# Fitting a minibinder to a four-helix bundle

The surface this binder covers is a stretch of neighboring helices and an adjoining loop, where hydrophobic side chains lie among charged ones. The target is a four-helix bundle protein from Gemmatimonadota, possibly a single domain of it.

Target: MTQTGLPQVTTASDLEDRLVRFGAAICRCINRLPTTRLGLHITSQLLRSATSPAANYAEARAGESQRDFTHKLKLCLKELRETLVWLKLIQELHILRDEQFHKALKEADELVALFVCSVRTLEQRAATTLHKSGIKNQESRMSKHPHRAGSTSLNASP

Starting 65-residue binder: MSIIYKYDLYLLTILFEAYEAALRSGSSESSEDARAEKRYIERYMKENGMTLEEMRELAERYRRQ

Backbone model:
Amino acid sequence: MTQTGLPQVTTASDLEDRLVRFGAAICRCINRLPTTRLGLHITSQLLRSATSPAANYAEARAGESQRDFTHKLKLCLKELRETLVWLKLIQELHILRDEQFHKALKEADELVALFVCSVRTLEQRAATTLHKSGIKNQESRMSKHPHRAGSTSLNASP
Amino acid sequence: MSIIYKYDLYLLTILFEAYEAALRSGSSESSEDARAEKRYIERYMKENGMTLEEMRELAERYRRQ
Repeated sequence: MTQTGLPQVTTASDLEDRLVRFGAAICRCINRLPTTRLGLHITSQLLRSATSPAANYAEARAGESQRDFTHKLKLCLKELRETLVWLKLIQELHILRDEQFHKALKEADELVALFVCSVRTLEQRAATTLHKSGIKNQESRMSKHPHRAGSTSLNASP
Repeated sequence: MSIIYKYDLYLLTILFEAYEAALRSGSSESSEDARAEKRYIERYMKENGMTLEEMRELAERYRRQ
């Protein structure tokens, strides 16, 4: 039960779970949209955009490189931003006004902010690494997958 | 069952570094993004019983990799 006395990396695991719970919360909101043409349109868009972030994060955490990880996080952010836009439209049109909707809107905003910070920091580190190495870009760009085995040697118990 | 992925730890450390940077600035003019990461890190530390020093040591160990 308490096999590890050390802190777990449960936050990242919680983040995937958090994104799954977010997707579920949005799906519950979708079920309460009117069956008008507008409601059906929003349903179609939100069903995809709100559920994609969890899947993208699941792939990111299991990725083979930092570049792949960063790319998948950007996909999460892209979908979260789209989701937030649709939720703001619902709010502006007063289609949903209950507590559950406001909680979902607030969570979307929080998730966007968190992923913006994550992506920003990742990109800053990538830029710093290239600068420190003195890499001269010969216009052909480095290969799309710099497979330098400098992958972080975590205390991974894979 | 918890599985430890190296990129889970990586994400945690970059968010912690952003959190520490925000603490050093002491500015309430931090973006909403900085506030979201602050809440995330503080919740993580509370739930896992970690101190700032322990988090700092974790981030430094990972960064040296």

Every structure here is predicted, and each outcome comes from comparing modelled interfaces, not from measurement. Each round changes the incumbent, the best design so far.

## The second helix's far end

Round 1. Binder Y44 only grazes target Q8, T10 and T11. What does Y44F, which removes its hydroxyl, do?

Result: The modelled interface improves, and F44 is kept. It packs against target V9 and S13 in a shifted pose, perhaps because a less polar ring settles there more easily.

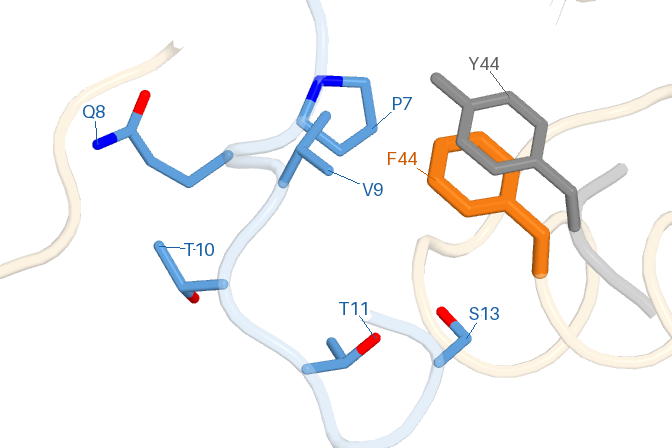
Y44F near target V9, T11 and S13, with the old side chain gray, the new one orange and target residues blue. Dashes in these pictures mark polar contacts in a single prediction; the text goes by what most predictions agree on, which may be fewer bonds.

## The first helix and its lead-in

Round 2. Binder Y5 rests on target R61 and A62. Binder Y7 lies against target R61, S65, Q66 and F69, hydrogen-bonding to the S65 and Q66 backbone. How do Y5N and Y7W fare together?

Result: The pair is computed to be unfavorable. N5 touches only target R61, W7 bonds to the target's G63 backbone instead, and the pose moves. Neither change can be singled out.

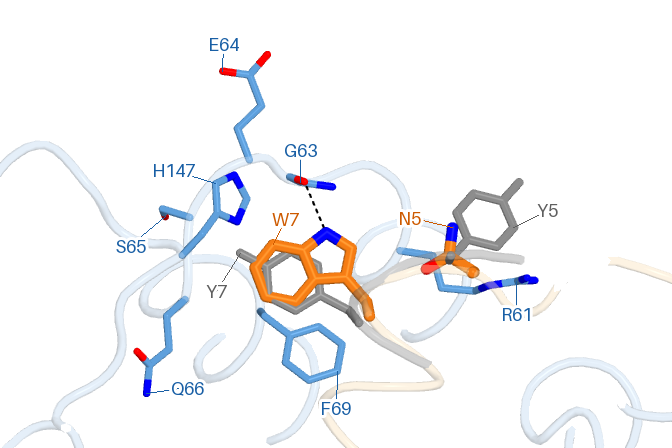
Y5N and Y7W beside target R61, G63, Q66 and F69.

Round 3. Binder L15 packs against target L114 and C117. What if Y7W comes with L15F instead?

Result: The modelled interface improves, and both are carried forward. W7 keeps the tyrosine's neighbors but bonds to the target's G63 backbone, while F15 keeps the leucine's. Larger rings may fill these sites better, though the credit cannot be divided.

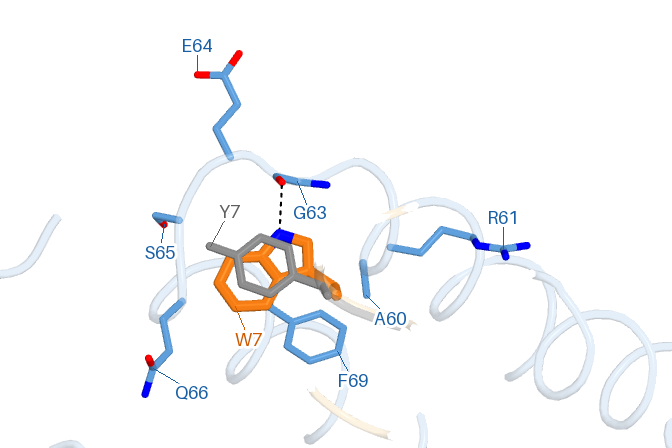
Y7W among target R61, G63, Q66 and F69.

## The helical face

Round 4. Binder E37 leans on target L114 and C117. How does the uncharged E37V compare?

Result: The modelled interface is essentially unchanged, so the incumbent stays. V37 still meets target C117, suggesting that the charge is dispensable.

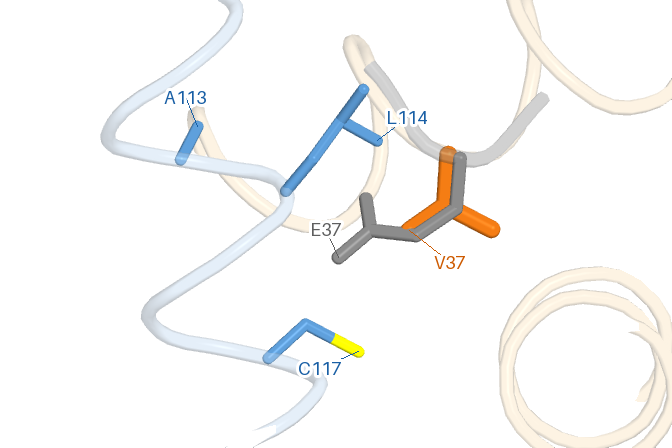
E37V near target L114 and C117.

Round 5. Binder R35 forms a salt bridge with target D109. What follows from reversing its charge with R35D?

Result: This is computed to be unfavorable. D35 has no lasting contact, and an acid probably suits this acidic patch poorly.

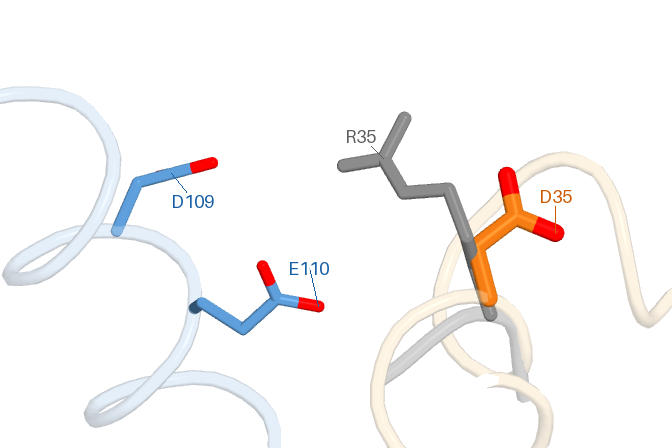
R35D near target D109 and E110.

Round 6. Binder F15 sits on target L114 and C117, and binder R39 makes a salt bridge with target E110. What about F15W with R39M?

Result: The modelled interface deteriorates. W15 hydrogen-bonds to target S118 and the L114 backbone but leaves C117, while M39 touches target E110 without pairing charges. The lost salt bridge or the bulkier ring could be responsible.

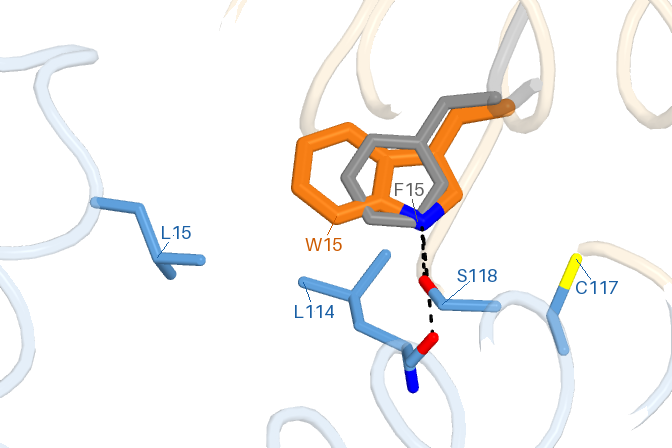
F15W among target L15, L114, C117 and S118.

## Around the target's R61 and F69

Round 7. Binder Y5 still rests on target R61 and A62. What does Y5N do alone?

Result: The computed effect is neutral, and Y5 stays. N5 loses target A62 but hydrogen-bonds to the target's R61 backbone, apparently an even trade.

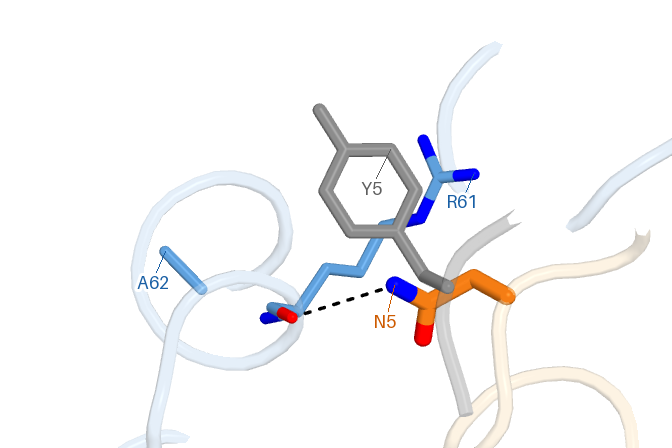
Y5N beside target R61 and A62.

Round 8. Binder L11 packs against target Y57 and F69, while binder E54 has no regular partner. How do L11I and E54Y fare?

Result: They are computed to be strongly unfavorable, and the binder cannot be placed reliably. Isoleucine branches close to the backbone and may fit this aromatic site badly, but E54Y could also contribute.

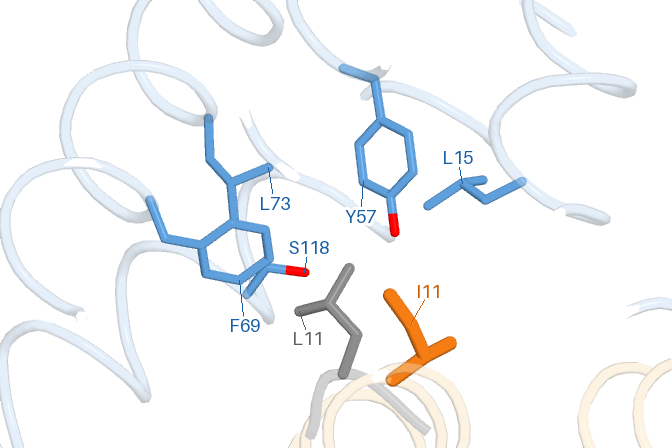
L11I near target Y57 and F69, with the variant overlaid on the earlier pose.

Round 9. Binder W7 spans target R61, S65, Q66 and F69, and binder T13 just brushes target R125. What happens with W7L and T13Y?

Result: The modelled interface deteriorates sharply, leaving no trustworthy pose. Leucine lacks tryptophan's broad ring and hydrogen-bond donor, a plausible cause, although crowding by Y13 is also possible.

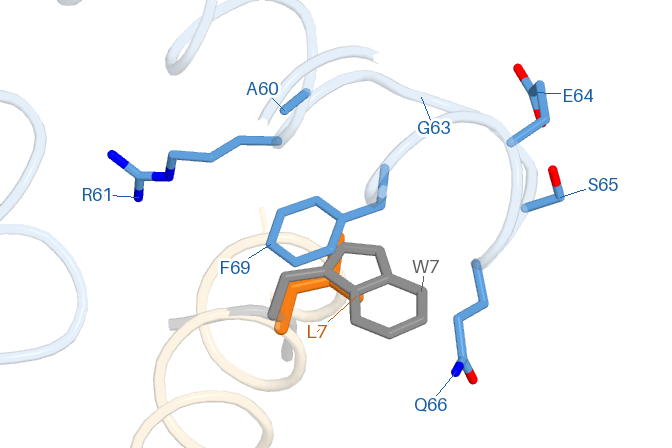
W7L near target R61, G63, Q66 and F69.

Round 10. Binder S28 lies in a loop with no stable target contact. What if S28A accompanies Y5N, which replaces the ring on target R61 and A62?

Result: The combination is computed to be favorable and becomes the incumbent. N5 again bonds to the target's R61 backbone. The pose shifts, and binder S2 and I4 form backbone hydrogen bonds with target T11 and V9, pairing the chains' N-terminal segments. Since Y5N alone was neutral, S28A seems to matter, though indirectly, as A28 has no contact either.

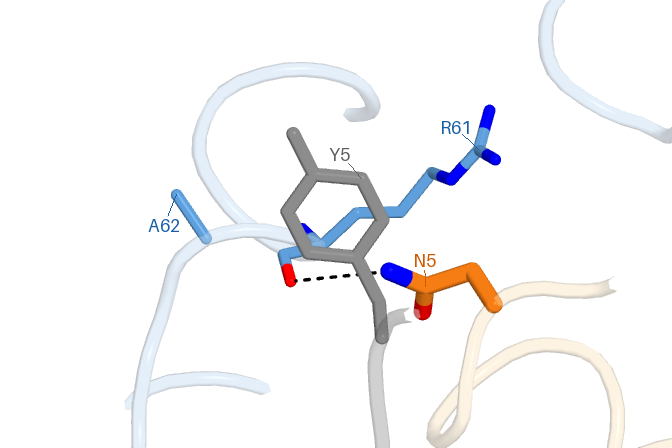
Y5N next to target R61 and A62.

## The interface's edges

Round 11. Binder R24 has no settled partner, and binder E37 touches target C117. What do R24A and E37V do together?

Result: The modelled interface deteriorates. V37 keeps target C117, but the pose moves and the N-terminal pairing is lost. The contacts at the changed positions do not explain why.

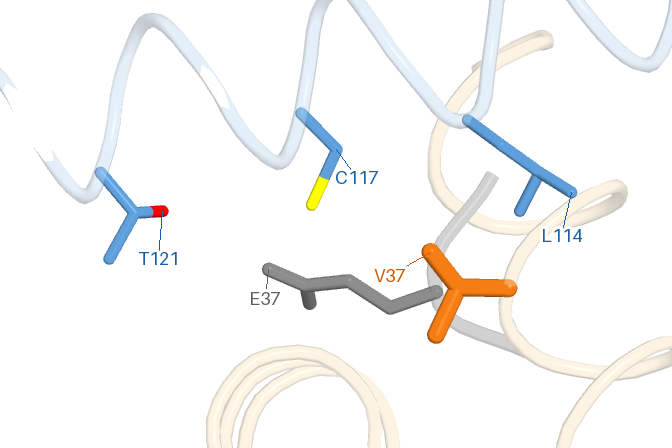
E37V near target L114, C117 and T121.

Round 12. Binder S30, another loop residue, makes no sustained target contact. How does S30N compare?

Result: It is computed to be unfavorable. N30 also stays clear of the target, yet the N-terminal pairing disappears. The loop may influence how the helices sit.

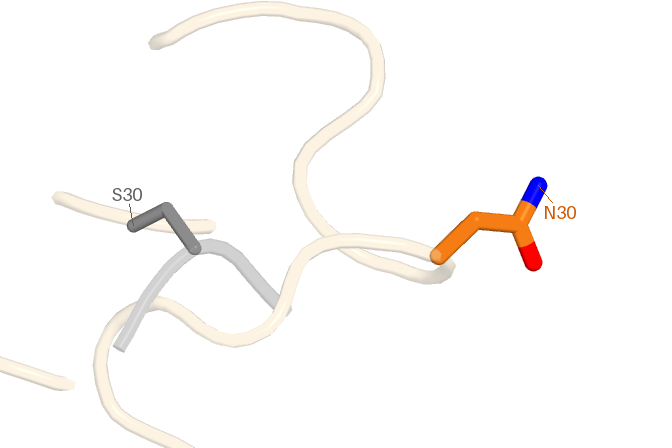
S30N, with the old binder overlaid on the new pose and no target residue near enough to draw.

Round 13. Binder N5 bonds to the target's R61 backbone. Binder N48 rests on target T11 and bonds to the A12 and S13 backbone. What comes of N5Q with N48L?

Result: The modelled interface deteriorates markedly. Both positions lose those hydrogen bonds, and L48 merely skims target P7 and V9 in a shifted pose. Glutamine may be too long, and leucine's side chain cannot hydrogen-bond.

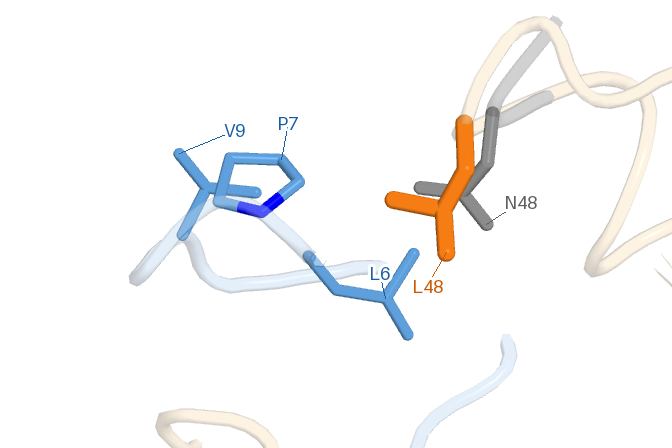
N48L near target L6, P7 and V9, with the old binder overlaid on the new pose.

Round 14. The binder's own R61 lies against target P7, and binder E37 against target C117. How do R61E and E37V fare?

Result: The pair is computed to be unfavorable. V37 holds its contact, but E61 leaves target P7 and binder I4 unpairs from target V9. Arginine's long chain may help support that target segment, though R61E is not tested alone.

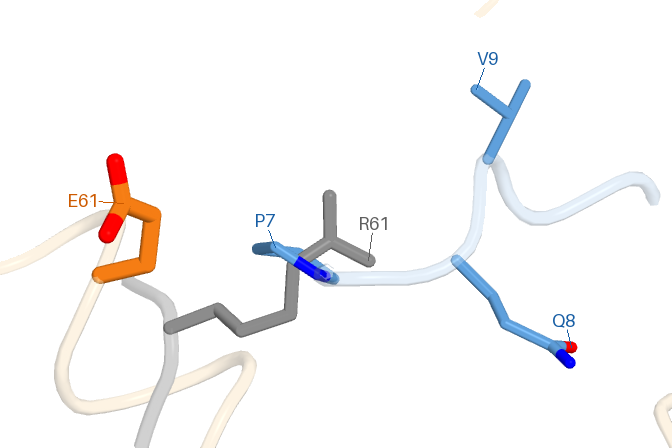
Binder R61E near target P7, Q8 and V9.

Round 15. Binder S2 pairs backbones with target T11. Binder D33 touches target C117 and forms a salt bridge with R120. What about S2K with D33I?

Result: A large deterioration appears in the modelled interface. K2 only grazes target V9, and I33 packs against target A113, V116 and C117. The new packing seems unable to replace the lost salt bridge and backbone bonds.

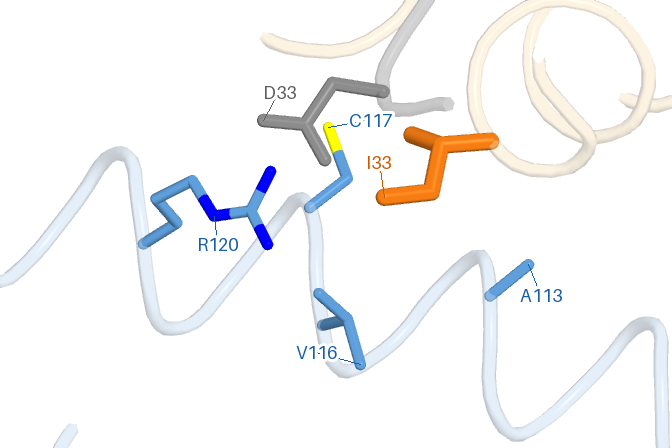
D33I among target A113, V116, C117 and R120.

## Along the second helix

Round 16. Neither binder I41 nor E42 consistently touches the target. What does shortening them with I41V and E42D do?

Result: The modelled interface holds about level, and the incumbent stands. Both remain out of contact, while packing gains and losses elsewhere appear to balance.

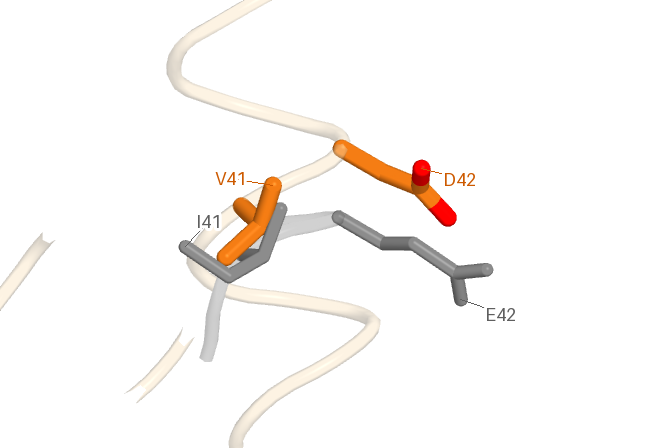
I41V and E42D, with no target residue near enough to draw.

Round 17. Binder E37 packs against target C117. What happens when E37D keeps the charge but shortens the chain?

Result: This is computed to be strongly unfavorable, with no dependable pose. Since valine was tolerated in round 4, the site may need some nonpolar surface, of which aspartate offers little. Aspartate is also a poorer helix former.

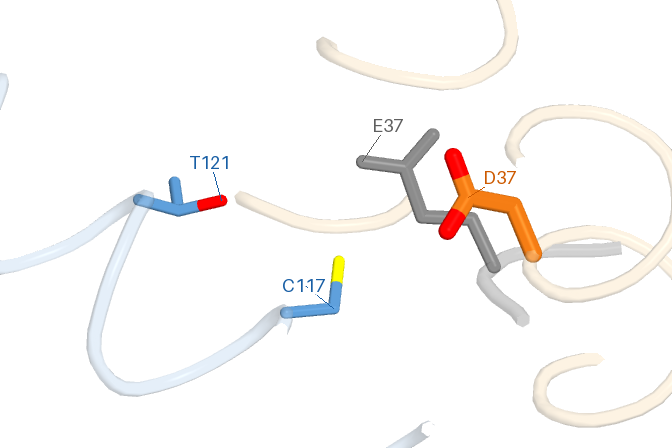
E37D near target C117 and T121, with the variant overlaid on the earlier pose.

## What this target wants

The best design is round 10's, carrying Y5N, Y7W, L15F, S28A and Y44F. Its interface is confidently predicted and computed to be far better than the starting one.

Final binder: MSIINKWDLYLLTIFFEAYEAALRSGSAESSEDARAEKRYIERFMKENGMTLEEMRELAERYRRQ

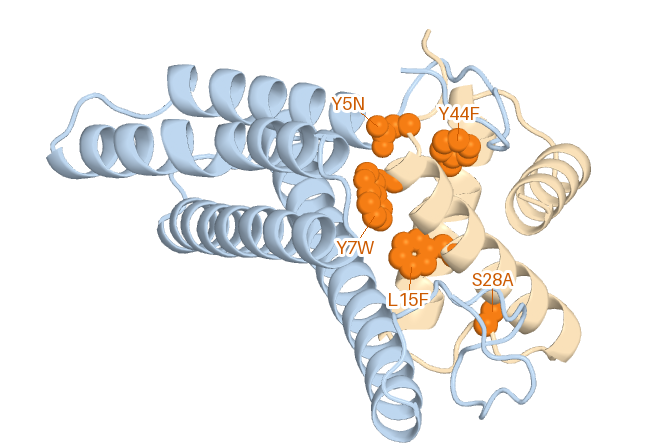
The final complex, with the target pale blue, the binder pale orange and side chains that differ from the start as orange spheres.

The predictions favor large hydrophobic side chains on the binder's first helix: W7 across target R61 to F69, L11 against target F69 and L122, and F15 on target L114, C117 and S118. These preferences all rest on paired changes. On the second helix, they favor binder F44 by the target's N-terminal segment, and glutamate over aspartate at position 37.

Around that core, the favored design pairs binder D8 with target R61 and binder D33 with target R120. Binder N5 and N48 offer short amides to the target's backbone, while binder S2 and I4 pair with target T11 and V9.

The predictions argue against an acid at binder position 35 and against trading salt bridges or backbone hydrogen bonds for hydrophobic bulk. They also caution against treating the loop around binder positions 28 and 30 as free to vary, since changes there can move the modelled interface without touching the target.